Interviewer: The target is a muconolactone isomerase domain-containing protein from Dehalococcoidia: MKYFASGKQTVYPEDYKTKVEFLRKSQEWLKRKEAEGIVESAYSFTAGGGFIVFDVSSHNELVENLIDFPMYCLCEFTVQPLVTFHDNADFIINEFRKCGAYREENPDEYLSHCVYA

The starting nanobody is: QVQLVESGGGSVQAGGSLRLSCAASGNTFNIYMMGWFRQGPGKEREGVASITIRRGNTYYTDSVKGRFTISQDNAKNTIYLQMNSLKPEDTAMYFCAGYVETPLGGGTFELKRYWGRGTQVTVSS

Predicted complex (target, then binder):
């Protein structure tokens, strides 16, 4: 399952050696997690903050890997589960079929019979 | 809300030891990590040590490795920082941090940090 973890740094060390160390350790962490298939991608926003897309099997696996991120202690995060556009679209189309709102052969016929609340 | 209360600060001579405690109370079930930060005079707050609550994995800033040890007592919702071989550079206000998961609905959640009020550590040369 994929998760979108967006975050922003809220604690800033003053010492430049410490700043560089956090960044380099984070680069090493990211390379390793990408190689393991745990992180799909990560980007920084040009205005500050960034995000990480995780590909993991559970909520607990997500949190355990995110806590290991070297800069985690300096940041706050919001996490959202993801589906692909295609899987979401296929799910929605199938829900329309289940309620009778849509059939391939007569697509307009069913609108009068399926009323969503 | 989560409340964090530090204790164990004080004054000690260089080379001495202190043990800090931080007790968590309130809605503690969603705490995933706790840790220690410090802030010296005229400086920004910096990380010192942290521990993951479920697995007990520990992390340390380089300047304290080998001298400080973080530990936990989950029965008391408490973490400790054993500080040995203290240096004047360790003089700071020490803050406990708790990292809490808050559900927002629809599978979305936040991971946010809460602070204690701090306890002063002063190391004389």
């Amino acid at each position: 399952m994929k998760y979108f973890a967006s975050g922003k740094q809220t604690v800033y060390p003053e010492d430049y050696k410490t700043k560089v160390e956090f960044l380099r350790k984070s680069q090493e962490w990211l390379k390793r997690k990408e190689a393991e298939g745990i992180v799909e991608s990560a980007y920084s926003f040009t205005a500050g903050g960034g995000f990480i897309v995780f590909d993991v099997s559970s909520h607990n696996e997500l949190v355990e890997n995110l806590i290991d991120f070297p800069m985690y202690c300096l940041c706050e995060f919001t996490v959202q589960p993801l589906v692909t556009f295609h899987d979401n679209a296929d799910f929605i189309i199938n829900e329309f079929r289940k309620c009778g709102a849509y059939r391939e052969e007569n697509p307009d016929e069913y609108l009068s019979h399926c009323v969503y609340a | 809300q989560v409340q964090l209360v530090e204790s164990g600060g004080g004054s000690v001579q260089a080379g001495g030891s202190l043990r800090l405690s931080c007790a968590a109370s309130g809605n503690t079930f969603n705490i995933y990590m706790m840790g220690w930060f410090r802030q010296g005079p005229g400086k920004e707050r910096e990380g010192v040590a942290s521990i993951t609550i479920r697995r007990g994995n520990t992390y340390y800033t380089d300047s304290v490795k080998g001298r400080f040890t973080i530990s936990q007592d989950n029965a008391k919702n408490t973490i400790y920082l054993q500080m040995n071989s203290l240096k004047p550079e360790d003089t700071a206000m020490y803050f406990c941090a708790g990292y809490v998961e808050t559900p927002l609905g629809g599978g979305t959640f936040e991971l946010k940090r809460y602070w204690g009020r701090g306890t002063q550590v002063t190391v004389s040369s």

Designer: All structures and binding outcomes here are computed predictions, not measurements.

Interviewer: Numbering each chain sequentially, the first nanobody mutation is Gly106→Val, in CDR3. The glycine only grazes target Pro81. What happens?

Designer: Predicted affinity falls sharply, and no reliable binding pose emerges. With so little contact to lose, the loop probably needs glycine's small size or backbone freedom.

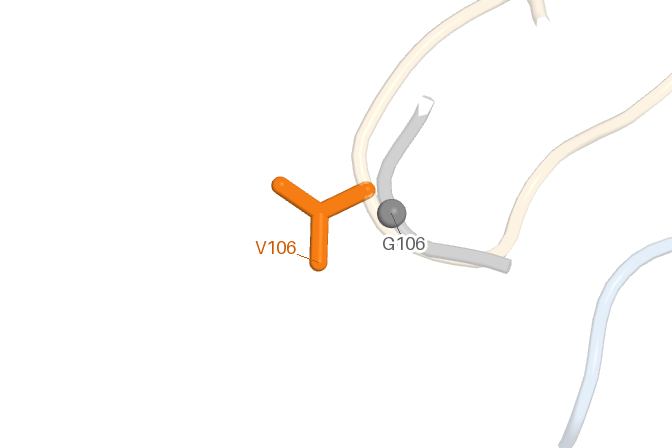
Gly106→Val, with the old residue gray and the new one orange; target residues, blue in close-ups, are too distant to be drawn here. These views use one predicted model apiece and draw its polar contacts as dashes; the text counts only contacts that most of the models share.

Interviewer: Leu111, also in CDR3, makes a backbone-to-backbone hydrogen bond with target Phe77. What about Leu111→Lys?

Designer: It scores far below the baseline, and its placement is uncertain. Lysine could make the same backbone bond, so the likely problem is a charge among the target's Leu66, Phe77 and Val79.

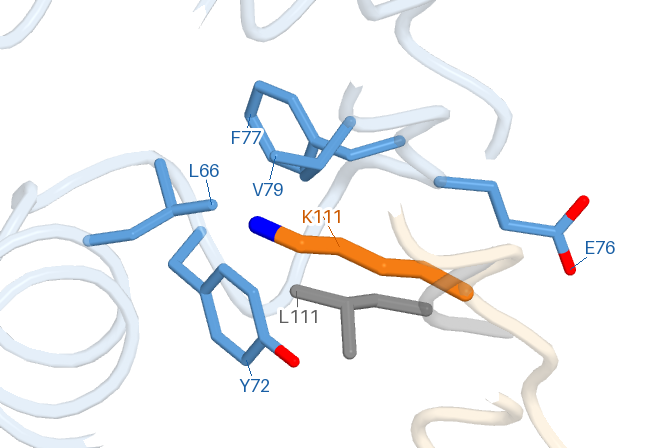
Leu111→Lys overlaid on the baseline pose, with target Leu66, Tyr72, Phe77 and Val79.

Interviewer: CDR3's Tyr99 rests against target Tyr72 and Cys73 and hydrogen-bonds to the latter's backbone. How does Tyr99→Leu fare?

Designer: It is predicted to be harmful. Leucine still touches Tyr72 but loses Cys73. Binder Arg113 also loses its hydrogen bond to target Thr10, and binder Trp115 its contact with target Val11. A flat ring may fit here better than a branched chain.

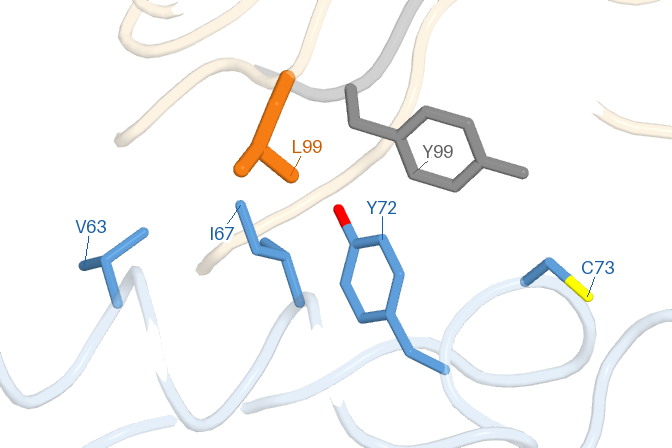
Tyr99→Leu beside target Val63, Ile67, Tyr72 and Cys73.

Interviewer: Phe109 in CDR3 nestles among target His59, Leu62, Val63 and Val79, and pairs its backbone with Val79. What does Phe109→Tyr do?

Designer: The calculation strongly disfavors it and finds no dependable pose. The only addition is a hydroxyl, which may be hard to accommodate in this largely nonpolar site.

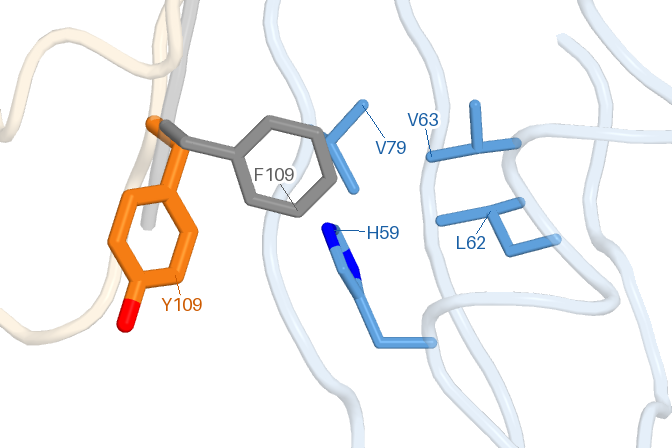
Phe109→Tyr among target His59, Leu62, Val63 and Val79.

Interviewer: And Glu101→Tyr? That CDR3 glutamate hydrogen-bonds to target His59.

Designer: Predicted affinity falls steeply, leaving the bound arrangement unclear. A carboxylate is a good partner for histidine, and a bulky, neutral ring probably cannot reproduce that pairing.

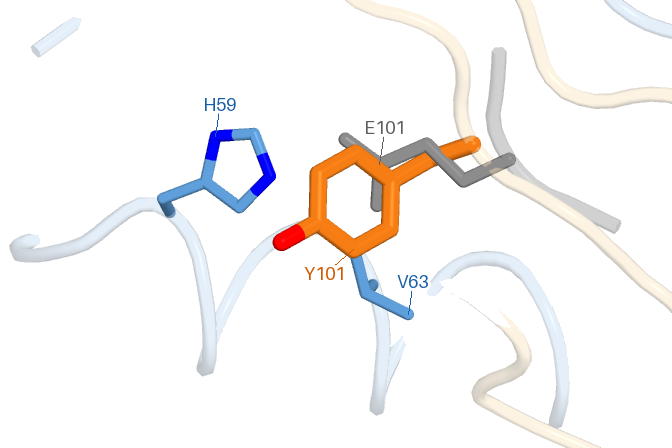
Glu101→Tyr near target His59 and Val63.

Interviewer: CDR3's Lys112 lies against target Glu76. What comes of Lys112→His?

Designer: It is predicted to be very harmful, with no trustworthy complex to inspect. Histidine is shorter and mostly uncharged, so it may complement the acidic neighbor less well, although the lysine is not modelled as forming a salt bridge.

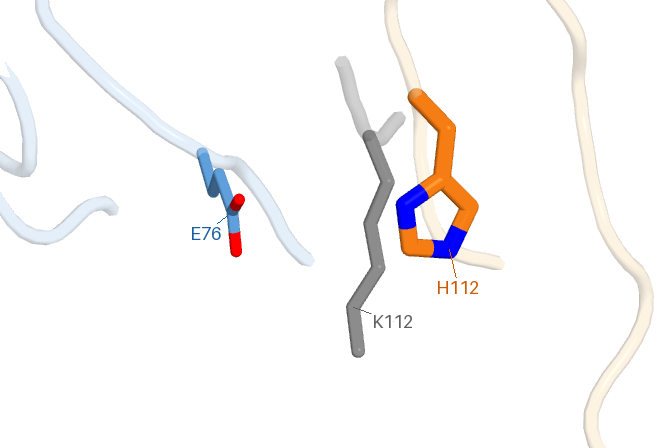
Lys112→His next to target Glu76.

Interviewer: Back at Leu111, with its backbone bond to target Phe77, what about Leu111→Phe?

Designer: This mutant scores below the baseline. It keeps the bond, and the ring touches target Val63, Leu66, Phe77 and Val79, but binder Phe109 loses contact with Val63. The two binder rings may compete for one patch, so extra contacts need not mean a better fit.

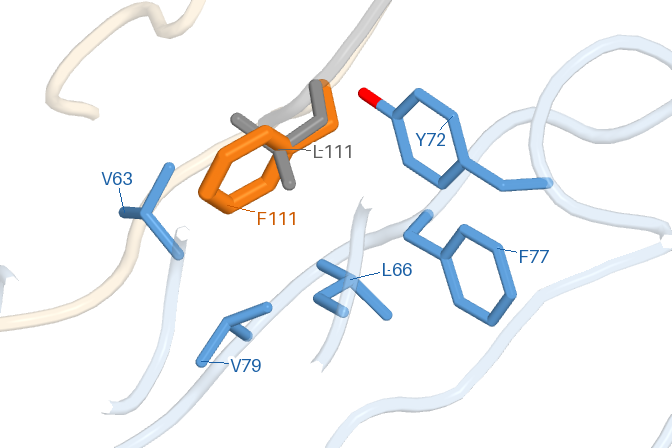
Leu111→Phe with target Val63, Leu66, Tyr72, Phe77 and Val79.

Interviewer: In CDR2, Tyr59 hydrogen-bonds to target Asp68. How does Tyr59→Asp compare?

Designer: Predicted affinity rises, and this mutant becomes the baseline. The aspartate has no consistent contact with the target. The contacts do not explain the gain, since a hydrogen bond disappears and nothing visible replaces it.

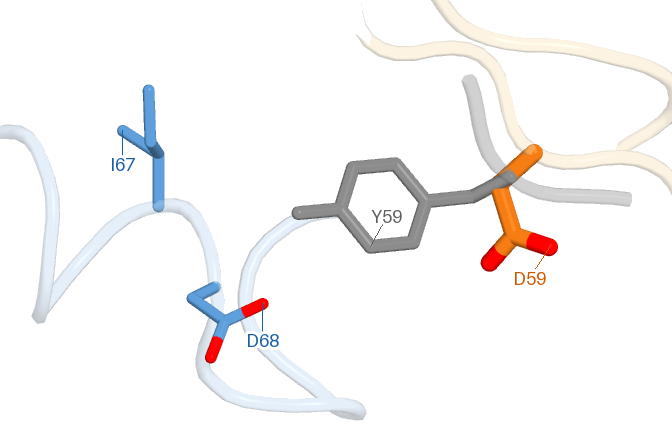
Tyr59→Asp near target Ile67 and Asp68.

Interviewer: On that baseline comes Tyr32→Gly + Tyr99→His. Tyr32, in CDR1, touches target Val63, while Tyr99 contacts target Tyr72 and Cys73 and bonds to the Cys73 backbone. What is the result?

Designer: The pair is favored by the calculation, and both mutations carry forward. Gly32 just brushes target Ile67. His99 keeps both packing partners without the hydrogen bond, and binder Arg54 loses its bond to target Asn60. Histidine may preserve a ring contact that leucine cannot, but neither mutation can be credited separately.

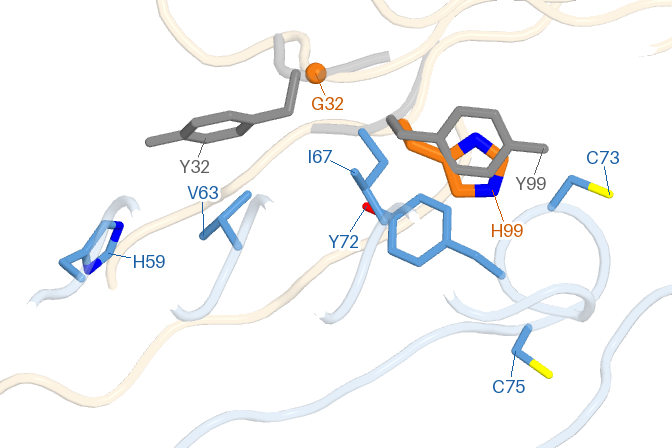
Tyr32→Gly + Tyr99→His with target residues including Val63, Ile67, Tyr72 and Cys73.

Interviewer: What about Phe109→Tyr + Leu111→Tyr? Phe109 meets target His59, Leu62, Val63 and Val79, and Leu111 now leans on target Leu66 and Phe77.

Designer: Together they score below the baseline. Both backbone bonds survive, but Tyr109 packs only against His59, while Tyr111 reaches Leu66, Phe77 and Val79. Target Cys73 gains a contact from binder Met33 and a hydrogen bond to its backbone from binder His99. Those additions probably fail to repay the nonpolar packing lost at position 109.

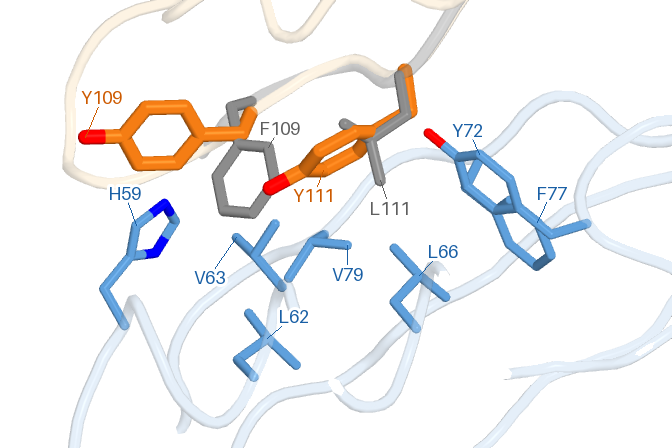
Phe109→Tyr + Leu111→Tyr with target His59, Leu62, Val63, Leu66, Phe77 and Val79.

Interviewer: Suppose Phe109, still in that target site and backbone-bonded to Val79, takes a smaller side chain: Phe109→Asn?

Designer: Predicted affinity falls a long way, and the nanobody cannot be placed with confidence. A short polar amide would probably leave the hydrophobic surface poorly covered.

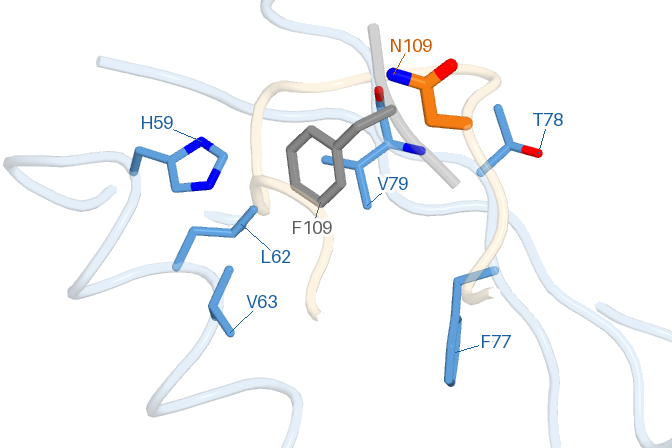
Phe109→Asn superimposed on the baseline pose, with target His59, Leu62, Val63 and Val79.

Interviewer: Gly106 still makes only a glancing contact with target Pro81. What does Gly106→Ile give?

Designer: It is strongly disfavored by the calculation, with no clear pose. Like valine, isoleucine branches close to the backbone, so both may distort the loop or crowd its surroundings.

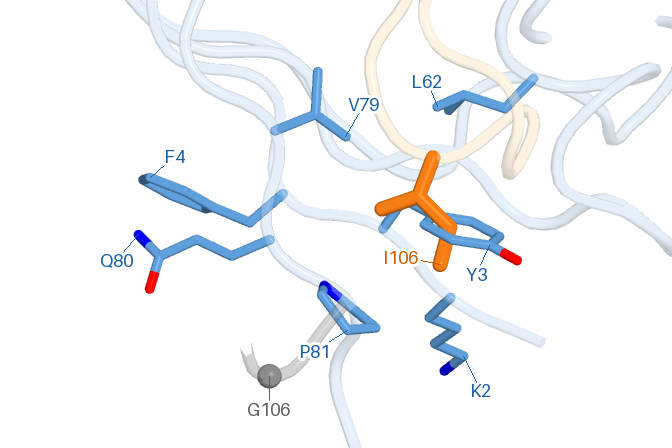
Gly106→Ile overlaid on the baseline pose, with target residues including Tyr3, Val79, Gln80 and Pro81.

Interviewer: And Phe109→Lys, replacing the ring that sits by target His59, Leu62, Val63 and Val79?

Designer: It scores far below the baseline and yields no reliable contacts. Lysine has a long hydrocarbon stem, but burying its charged tip among those residues would likely be costly.

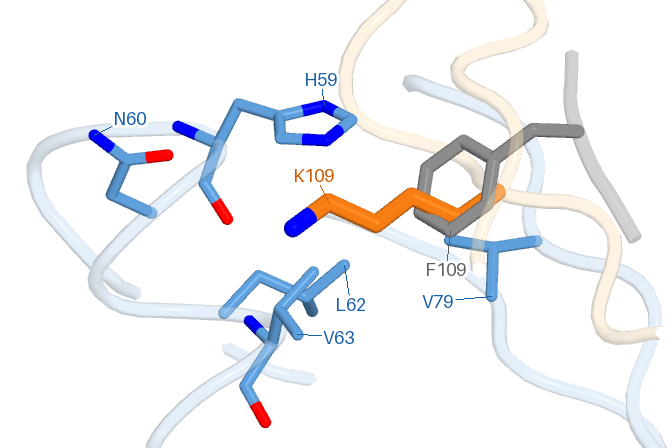
Phe109→Lys placed on the baseline pose, with target His59, Asn60, Leu62, Val63 and Val79.

Interviewer: Starting from the same contacts, how does Phe109→Met do?

Designer: It is predicted to be very harmful, and the binding mode is unresolved. Methionine is nonpolar, so hydrophobicity alone seems insufficient. Taken with the other replacements, this suggests that the site prefers a flat, rigid ring with no polar group.

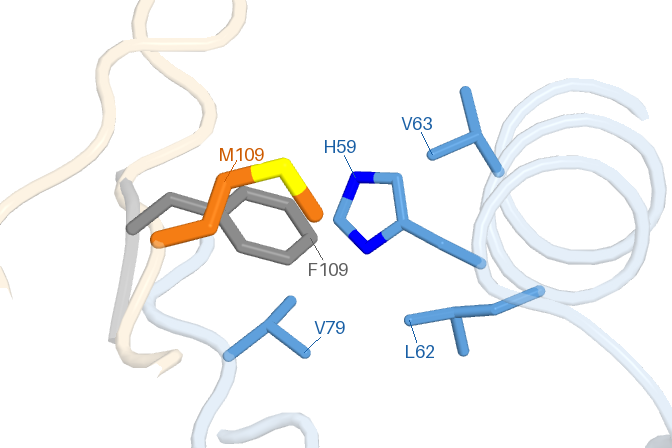
Phe109→Met among target His59, Leu62, Val63 and Val79.

Interviewer: Leu111 touches target Leu66 and Phe77 and retains its backbone bond to Phe77. What happens with Leu111→Ile?

Designer: The mutation is predicted to be helpful and joins the baseline. Isoleucine keeps the bond and the packing with Phe77 but trades Leu66 for target Tyr72. Binder Met33 gains contact with target Cys73, and the negative charges of binder Glu44 and target Glu14 are no longer close. Moving the branch point may refine the fit without adding bulk or charge.

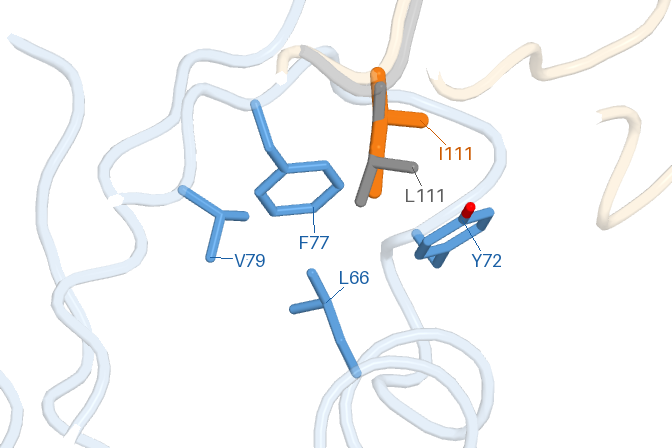
Leu111→Ile beside target Leu66, Tyr72, Phe77 and Val79.

Interviewer: Next is Arg55→Met + Arg113→Ser. Arg55, in CDR2, forms a salt bridge with target Glu64. Arg113, in CDR3, touches target Val11 and hydrogen-bonds to target Thr10, the Cys73 backbone and, through its own backbone, Glu76. How does the pair fare?

Designer: Predicted affinity falls greatly, and no convincing complex is found. Methionine cannot form a salt bridge, and serine is probably too short to span Arg113's partners. Either loss, or both, could be responsible.

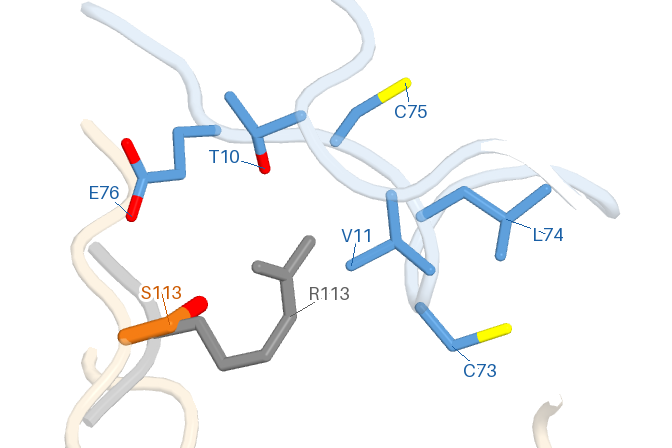
Arg113→Ser overlaid on the baseline pose, with target Thr10, Val11, Cys73 and Glu76.

Interviewer: What about Phe109→Tyr + Lys112→Ser? Phe109 now contacts target His59, Val63 and Val79, and Lys112 remains against target Glu76.

Designer: This mutant scores far below the baseline, without a dependable pose. Tyr109 is already strongly disfavored alone in the starting design, and serine may give up the contact with Glu76, but its share cannot be separated out.

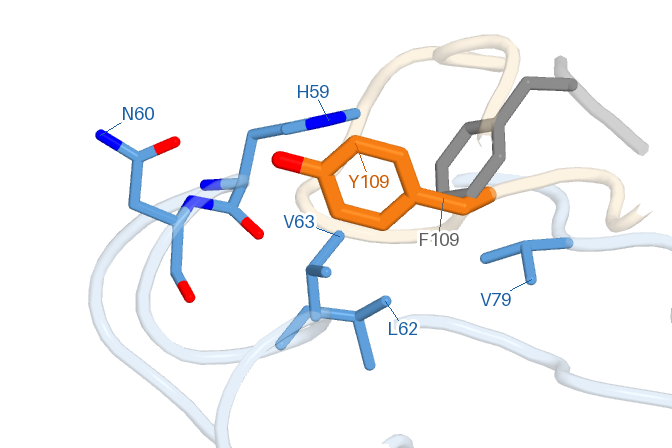
Phe109→Tyr superimposed on the baseline pose, with target His59, Asn60, Leu62, Val63 and Val79.

Interviewer: Asn57 in CDR2 has no stable target partner, and Gly107 in CDR3 skims target Val79 and Pro81. What does Asn57→Ser + Gly107→Ala do?

Designer: The calculation disfavors it, so the baseline stands. Ser57 likewise finds no lasting contact. Ala107 settles against Pro81, while binder Phe109 loses target Val63. The added methyl might nudge the loop out of position, though an effect of the serine cannot be excluded.

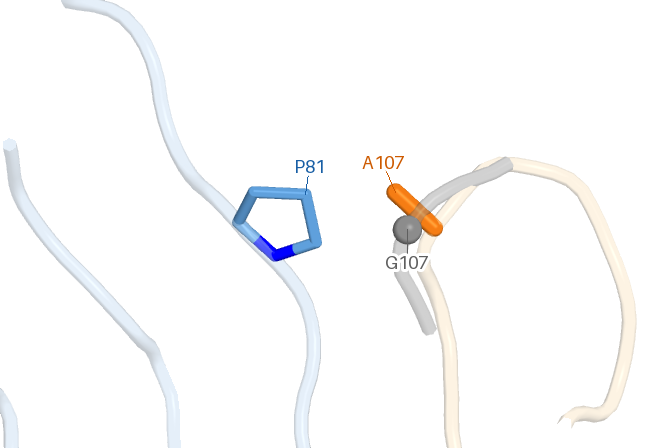
Gly107→Ala beside target Pro81.

Interviewer: Which design comes out best overall?

Designer: The one carrying Tyr32→Gly + Tyr59→Asp + Tyr99→His + Leu111→Ile. Its predicted affinity is far above that of the start, and its interface is modelled with confidence. Its sequence is: QVQLVESGGGSVQAGGSLRLSCAASGNTFNIGMMGWFRQGPGKEREGVASITIRRGNTDYTDSVKGRFTISQDNAKNTIYLQMNSLKPEDTAMYFCAGHVETPLGGGTFEIKRYWGRGTQVTVSS

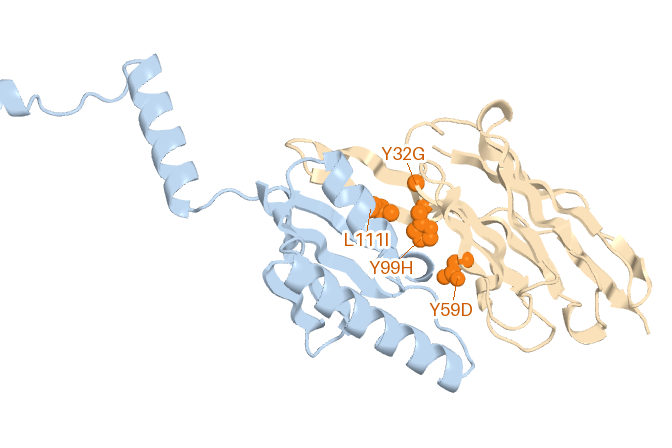
The whole final complex, with the target pale blue, the binder pale orange and the side chains that differ from the start as orange spheres.

Interviewer: So what does this target want from a binder?

Designer: The predictions favor a CDR3 that pairs its backbone with a target strand, joining binder positions 109 and 111 to target Val79 and Phe77. At 109 they favor phenylalanine over every replacement tried. At 111 they favor a compact hydrophobic side chain, with isoleucine ahead of leucine. Position 99 appears to suit a ring against target Tyr72 and Cys73; in the final model, its histidine also hydrogen-bonds to the target backbone at Tyr72 and Cys75.

Around that core, they favor keeping binder Glu101 by target His59 and binder Lys112 by target Glu76. The binder's Arg55 and Arg113 also look worth keeping, for the salt bridge and hydrogen bonds respectively, though they are only changed together. Framework residues Phe37 and Trp115 cover target Val11 but are never varied. The binder's tyrosines at 32 and 59 appear dispensable.

The predictions argue against branched side chains in place of binder Gly106, a positive charge or an aromatic ring at 111, and polar or flexible substitutes for Phe109.